# Designing a minibinder for a Curtobacterium Nudix protein

The surface this binder covers is a largely hydrophobic patch of loops and strands, with phenylalanine, proline and methionine side chains and an arginine nearby. It belongs to a Nudix hydrolase domain-containing protein from Curtobacterium. All structures and binding effects here come from computer prediction, with no laboratory measurement behind them.

The target sequence: MSTFRVPVRPTLAVWTSGGIFVDAARVPMGGTFRRGDAGWPGGAFHLVVTVCVYRADGTVLLTQRAPMKEFAFGWEFPGGSAFAGETGLAAACRELLEETNVTVEPEALRRVGRFIEETALVDLFVVQEPSGSAVRADPTEVMGSRWVSLSEVTALRQNGVMAEPWGPRLDALWPAAMASILAARMAL

The starting design, a minibinder of 66 residues: MKVDFAAFSIEDLESIIASLEPMIAEKKREIYVAGKNGTESLKARLKQLEEYKEEAEKTLERKKAQ

Here is the predicted structure of the unmutated complex.
Amino acid sequence: MSTFRVPVRPTLAVWTSGGIFVDAARVPMGGTFRRGDAGWPGGAFHLVVTVCVYRADGTVLLTQRAPMKEFAFGWEFPGGSAFAGETGLAAACRELLEETNVTVEPEALRRVGRFIEETALVDLFVVQEPSGSAVRADPTEVMGSRWVSLSEVTALRQNGVMAEPWGPRLDALWPAAMASILAARMAL
Amino acid sequence: MKVDFAAFSIEDLESIIASLEPMIAEKKREIYVAGKNGTESLKARLKQLEEYKEEAEKTLERKKAQ
């Protein structure tokens, strides 16, 4: 059936800043890839952006995955895949707004690290909750949200209620994220 | 992917169950409004929500008995 039109879906991974695959060394490889196409290229990655929003009181925002999603009910930081042609900062702002109604300027985001998965580079950003923001979880994306302490994130990981990918991600990224948040709060 | 409800606290299970109740009710309303056309996907989603609620309730009851 040569004229089949794919139904509207978010294009996952048509891939990173500038719309190109990168290898694990973050060097652009060229090309783009659409979700649903045959043959994910070996050694290629798409960019996943995640955002830890913190408050002056030191708590951070988690969202709970909706029942119809993979890893249902798991807690996680807001985030998702960058679109083709979208920078990581733009993707982080977009995903945060879409899931939580929190608007941040790209300049306020600080990247604290990158974790490498089989097909994804996972960036974690930290940002202070803007004055006057009102978190409103989007029920099409998430079940709800919760502000938790830094140590509570660790406890949720240990208890196994973070969405499964966040086990290894937190092991790799959370110490740097906590250090960044604590340093920022002391400078206030 | 199978959900491990035993990992959640009693409080979290109660919250999950309470959140699932209106989702189930809304899905039932969507099926009713759709009538006979195109309800297979809606019914599958309703079944999944009901299964989640049943498993969460069994887990909650087991934890409260301990």

In the starting model, the binder's Val3, Phe5, Phe8, Ile16, Leu20 and Tyr52 gather around the target's Phe73. The binder's two helices also cover the target's Pro67 and Met68, while its Asp12 pairs with the target's Arg146. Each variant makes one swap in the best design so far, called the incumbent, and is compared with it.

1. The predicted effect of S41K on binding is neutral. The binder's Ser41, in the second helix, makes no lasting contact with the target, and neither does the lysine. The added length and charge appear to find no partner, and the starting design remains the incumbent.

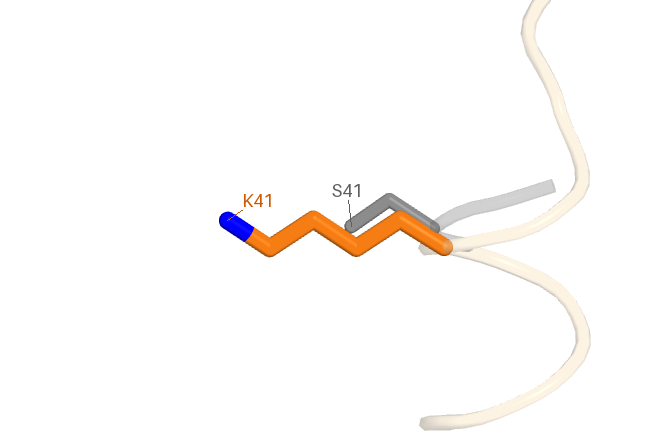
The S41K swap, with no target residue near enough to draw; close-ups show the old side chain in gray, the new one in orange and any target residues in blue. Only one of the repeated predictions is pictured each time, with dashes for its possible hydrogen bonds; some don't hold up in repeat predictions, and the text doesn't count them.

2. The L20I variant's affinity for the target is estimated to be lower than the incumbent's. Leu20, in the binder's first helix, rests against the target's Pro67 and Phe73. Isoleucine keeps only Phe73, and the binder's Met23 also loses touch with the target's Met143. The two side chains are the same size but branch differently, so the cost may come from a change of shape that disturbs neighboring packing. Leucine stays.

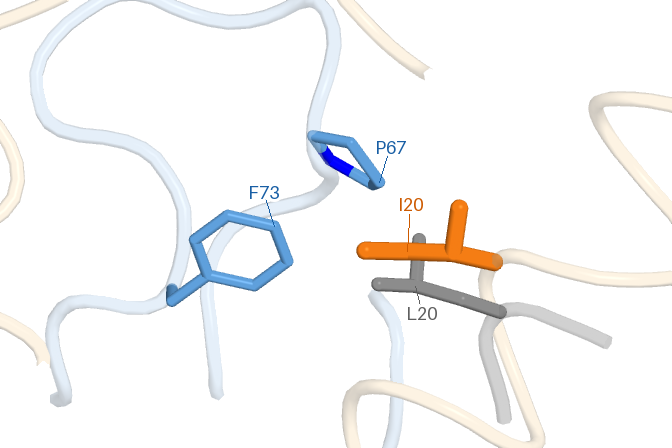
The L20I swap beside the target's Pro67 and Phe73.

3. Here is the model's call for F5S: binding is sharply down. Phe5, in the binder's opening loop, lies against the target's Phe73, and with serine there the binder cannot be placed reliably on the target. A small polar side chain probably leaves a gap in the hydrophobic cluster around that ring. The swap is dropped.

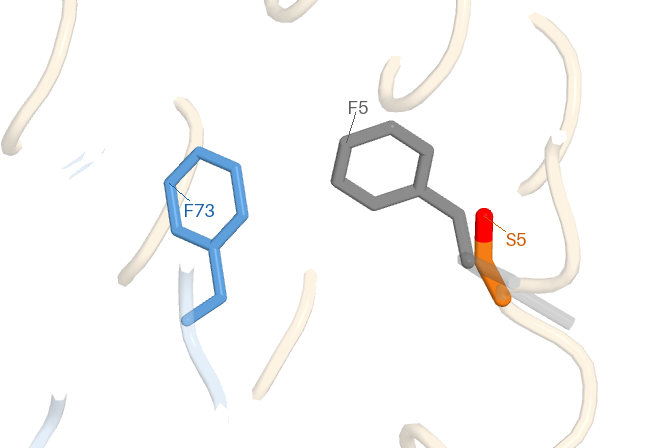
The F5S swap, overlaid on the incumbent's pose, with the target's Phe73.

4. The computed effect of Y52M on binding is strongly detrimental. Tyr52, in the binder's second helix, touches the target's Pro67 and Phe73 and hydrogen bonds to the Pro67 backbone. The methionine variant docks differently, with Met52 against the target's Leu182, Ala183 and Met186. This suggests that a flexible chain cannot replace tyrosine in holding the original arrangement. Tyrosine stays.

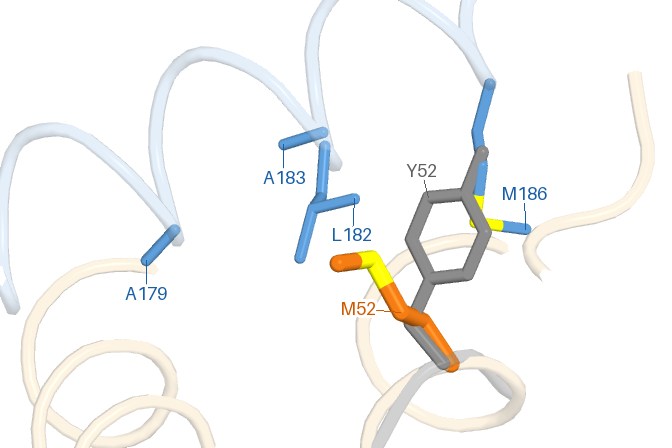
The Y52M swap, with the binders superimposed, near the target's Ala179, Leu182, Ala183 and Met186.

5. The M1F variant's affinity is estimated to be far lower than the incumbent's. Met1, at the binder's tip, leans on the target's Phe71, whereas the variant yields no trustworthy placement. A rigid ring may fit poorly where methionine can bend, though there are no new contacts to confirm this. The incumbent stands.

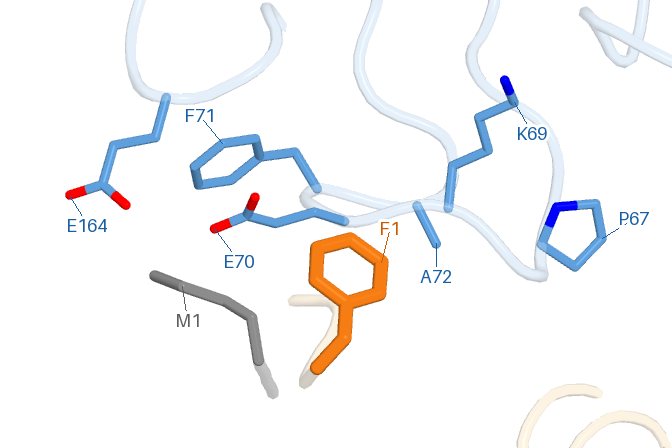
The M1F swap, overlaid on the incumbent's pose, with target residues including Lys69, Glu70, Phe71 and Glu164.

6. The prediction for D12E: binding is steeply down. Asp12, in the binder's first helix, forms a salt bridge with the target's Arg146. Glutamate has the same charge and is just one carbon longer, yet the model no longer settles on a complex. The extra reach may upset the pairing in this particular design, but the contacts do not explain so large a loss. Aspartate stays.

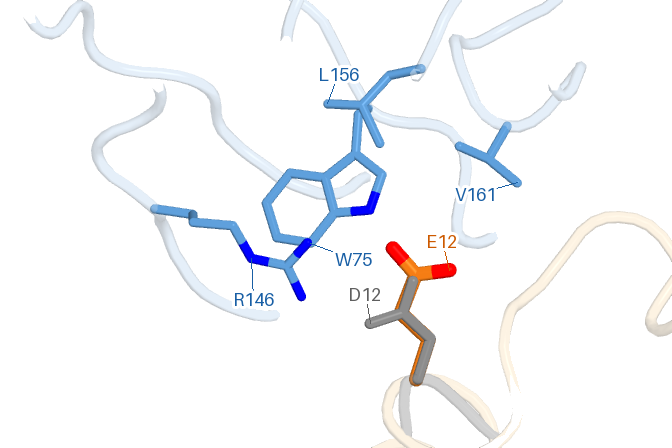
The D12E swap, overlaid on the incumbent's pose, with the target's Trp75, Arg146, Leu156 and Val161.

7. The modelled effect of R45E on binding is favorable. Arg45, in the binder's second helix, sits against the target's Met68, and glutamate does the same, presumably through the nonpolar part of its side chain. Reversing the charge may improve the wider electrostatics or the helix itself, but the contact gives no clear reason. This variant becomes the incumbent, and Glu45 is carried forward.

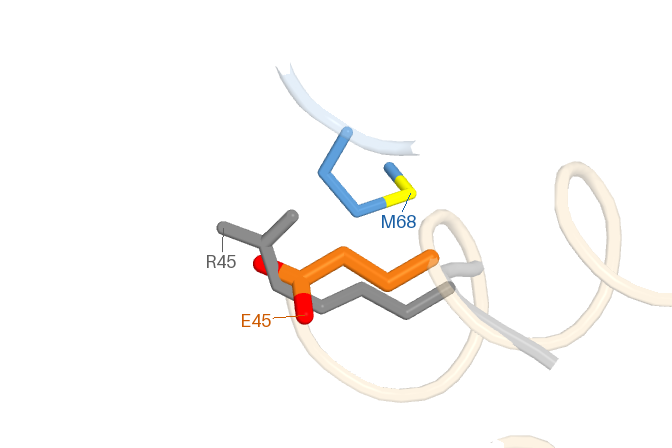
The R45E swap beside the target's Met68.

8. The Y52F variant's affinity is predicted to be much lower than the incumbent's. The binder's Tyr52 now nestles against the target's Pro67, Ala72 and Phe73; phenylalanine, lacking only the hydroxyl, loses Ala72. The hydroxyl therefore seems important. However, the earlier hydrogen bond to Pro67 is not seen in this incumbent, so its loss cannot simply be blamed. Tyrosine is retained.

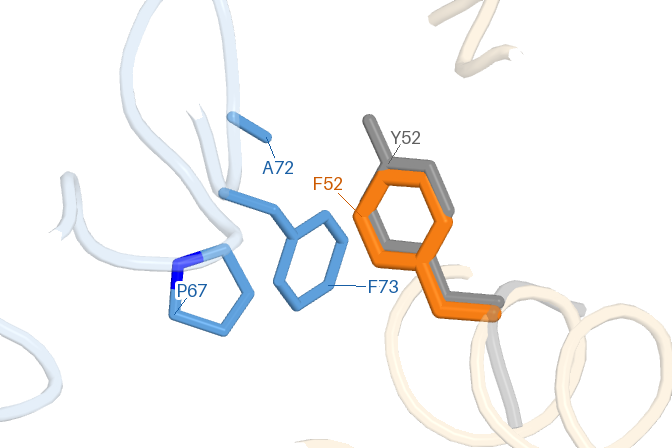
The Y52F swap with the target's Pro67, Ala72 and Phe73.

9. Here is the computed call for L20V: binding is flat. Like isoleucine at this binder position, valine keeps the target's Phe73 and gives up Pro67. Losing Pro67 alone is thus unlikely to explain the L20I result. The Met143 contact lost in that variant, or the absence of Glu45 there, could account for the difference. The incumbent keeps Leu20.

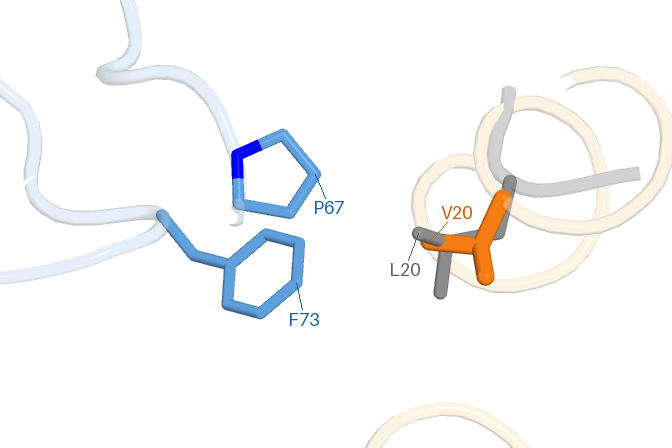
The L20V swap with the target's Pro67 and Phe73.

10. The expected effect of D12G on binding is detrimental. Glycine has no side chain to continue the binder's salt bridge with the target's Arg146, and it makes no other stable contact. It also tends to loosen helices, which may add to the cost. The swap is discarded.

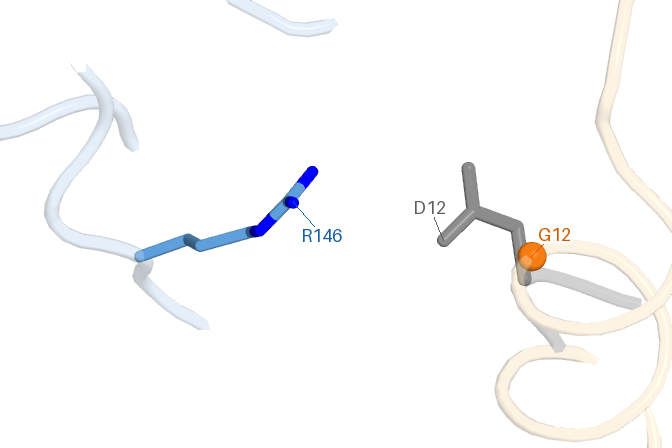
The D12G swap beside the target's Arg146.

11. The M23Y variant's affinity is estimated to be higher than the incumbent's. Met23, in the binder's first helix, touches the target's Pro67 and Met143. Tyrosine keeps both, extends to the target's Ala66 and Pro139, and hydrogen bonds to the backbone of its Pro139 and Val142. The gain plausibly comes from a broad ring covering more nonpolar surface while its hydroxyl reaches exposed loop backbone. Tyr23 joins Glu45 in the new incumbent.

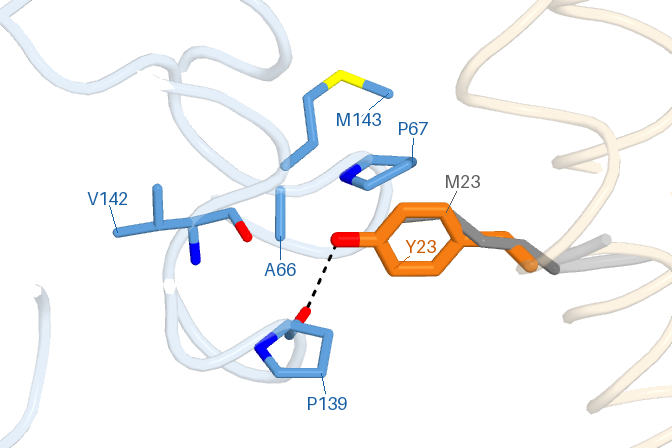
The M23Y swap among the target's Ala66, Pro67, Pro139, Val142 and Met143.

12. The predicted effect of N37E on binding is neutral. Neither side chain at this binder loop position holds on to the target. Elsewhere, the binder's Met1 regains a contact with the target's Phe71 that the incumbent lacks, while its Leu20 loses one the incumbent has picked up with the target's Met143. These shifts may be minor or may cancel out. Asn37 stays.

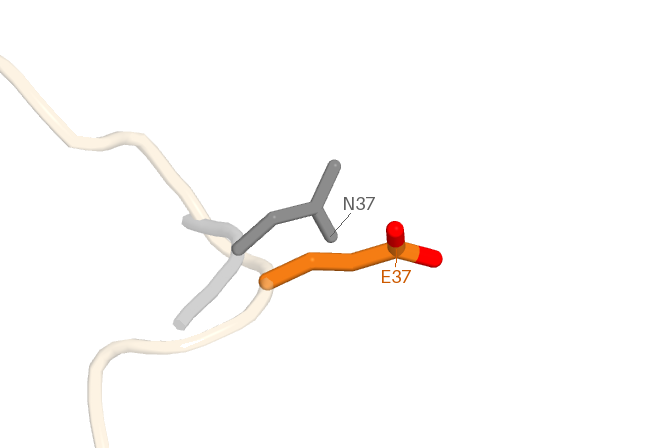
The N37E swap, with no target residue close enough to show.

13. The model's call for D12E, this time on the current incumbent: binding is flat. The salt bridge gives way to glancing contacts with the target's Trp75, Arg146, Leu156 and Val161, and the binder's Leu20 slips off the target's Met143. The same swap is very costly in the starting design, so Glu45 and Tyr23 may provide enough support to absorb it, though their roles cannot be separated here. Asp12 is kept.

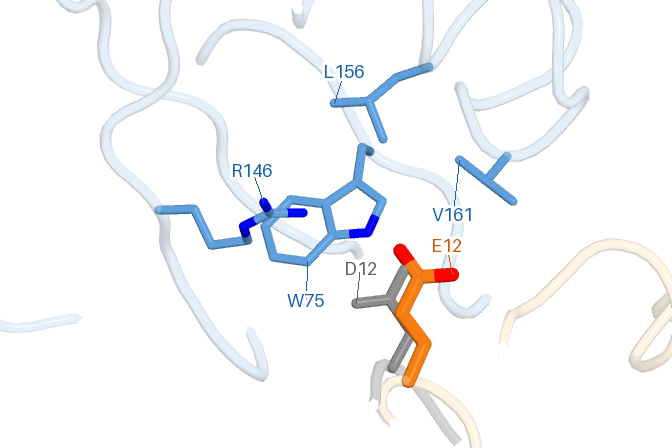
The D12E swap with the target's Trp75, Arg146, Leu156 and Val161.

14. The E21K variant's affinity is estimated to be close to the incumbent's. Position 21 lies in the binder's first helix, next to Leu20, but neither glutamate nor lysine engages the target consistently. That probably explains why the charge reversal matters so little. The incumbent is unchanged.

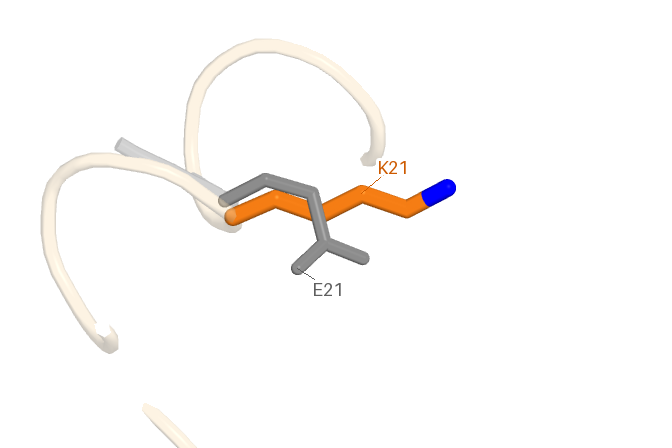
The E21K swap, with no target residue within drawing range.

15. Here is the prediction for I16F: binding is far down. Ile16, in the binder's first helix, presses against the target's Phe73, and with phenylalanine no dependable complex emerges. The larger ring probably crowds a cluster that is already well filled. Isoleucine stays.

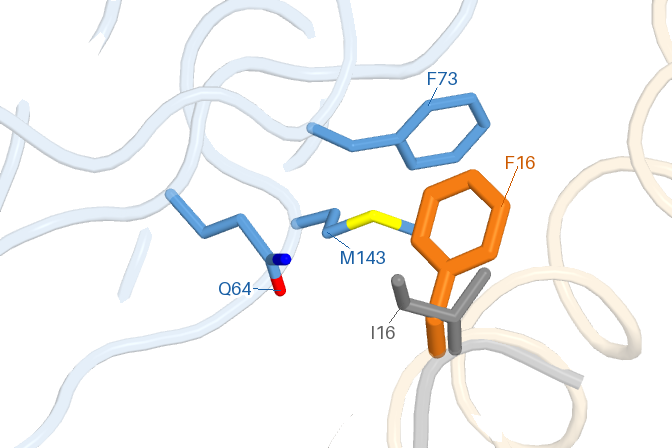
The I16F swap, overlaid on the incumbent's pose, with the target's Gln64, Phe73 and Met143.

The best design overall carries R45E and M23Y. It is predicted to bind far better than the starting design, and its interface is modelled with confidence.

Its sequence: MKVDFAAFSIEDLESIIASLEPYIAEKKREIYVAGKNGTESLKAELKQLEEYKEEAEKTLERKKAQ

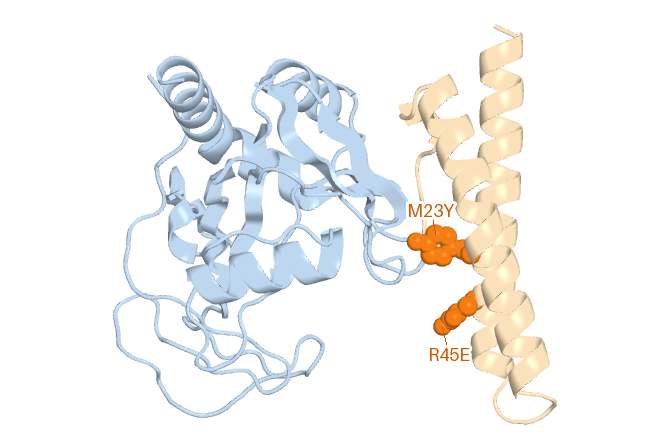
The whole final complex, with the target in pale blue, the binder in pale orange and the side chains changed by M23Y and R45E as orange spheres.

The predictions favor a binder that surrounds the target's Phe73 with closely fitted hydrophobic side chains, here Val3, Phe5, Phe8, Ile16, Leu20 and Tyr52. They prefer phenylalanine to serine at binder position 5 and isoleucine to the bulkier phenylalanine at 16. Position 20 does well with leucine and tolerates valine, while isoleucine fares worse in the starting design.

They also favor tyrosine at binder positions 23 and 52, both against the target's Pro67, with Tyr23 adding hydrogen bonds to loop backbone. The binder's Glu45, Gln48 and Leu49 cover the target's Met68, and glutamate is preferred to arginine at 45. Opposite the target's Arg146, aspartate is the most dependable choice at binder position 12, since glutamate is tolerated only in the improved design.

Charge changes at binder positions 21, 37 and 41 make little predicted difference. The swaps to avoid are those that shrink Phe5, enlarge Ile16, put phenylalanine at position 1, replace Asp12 with glycine, or take the ring or hydroxyl from Tyr52.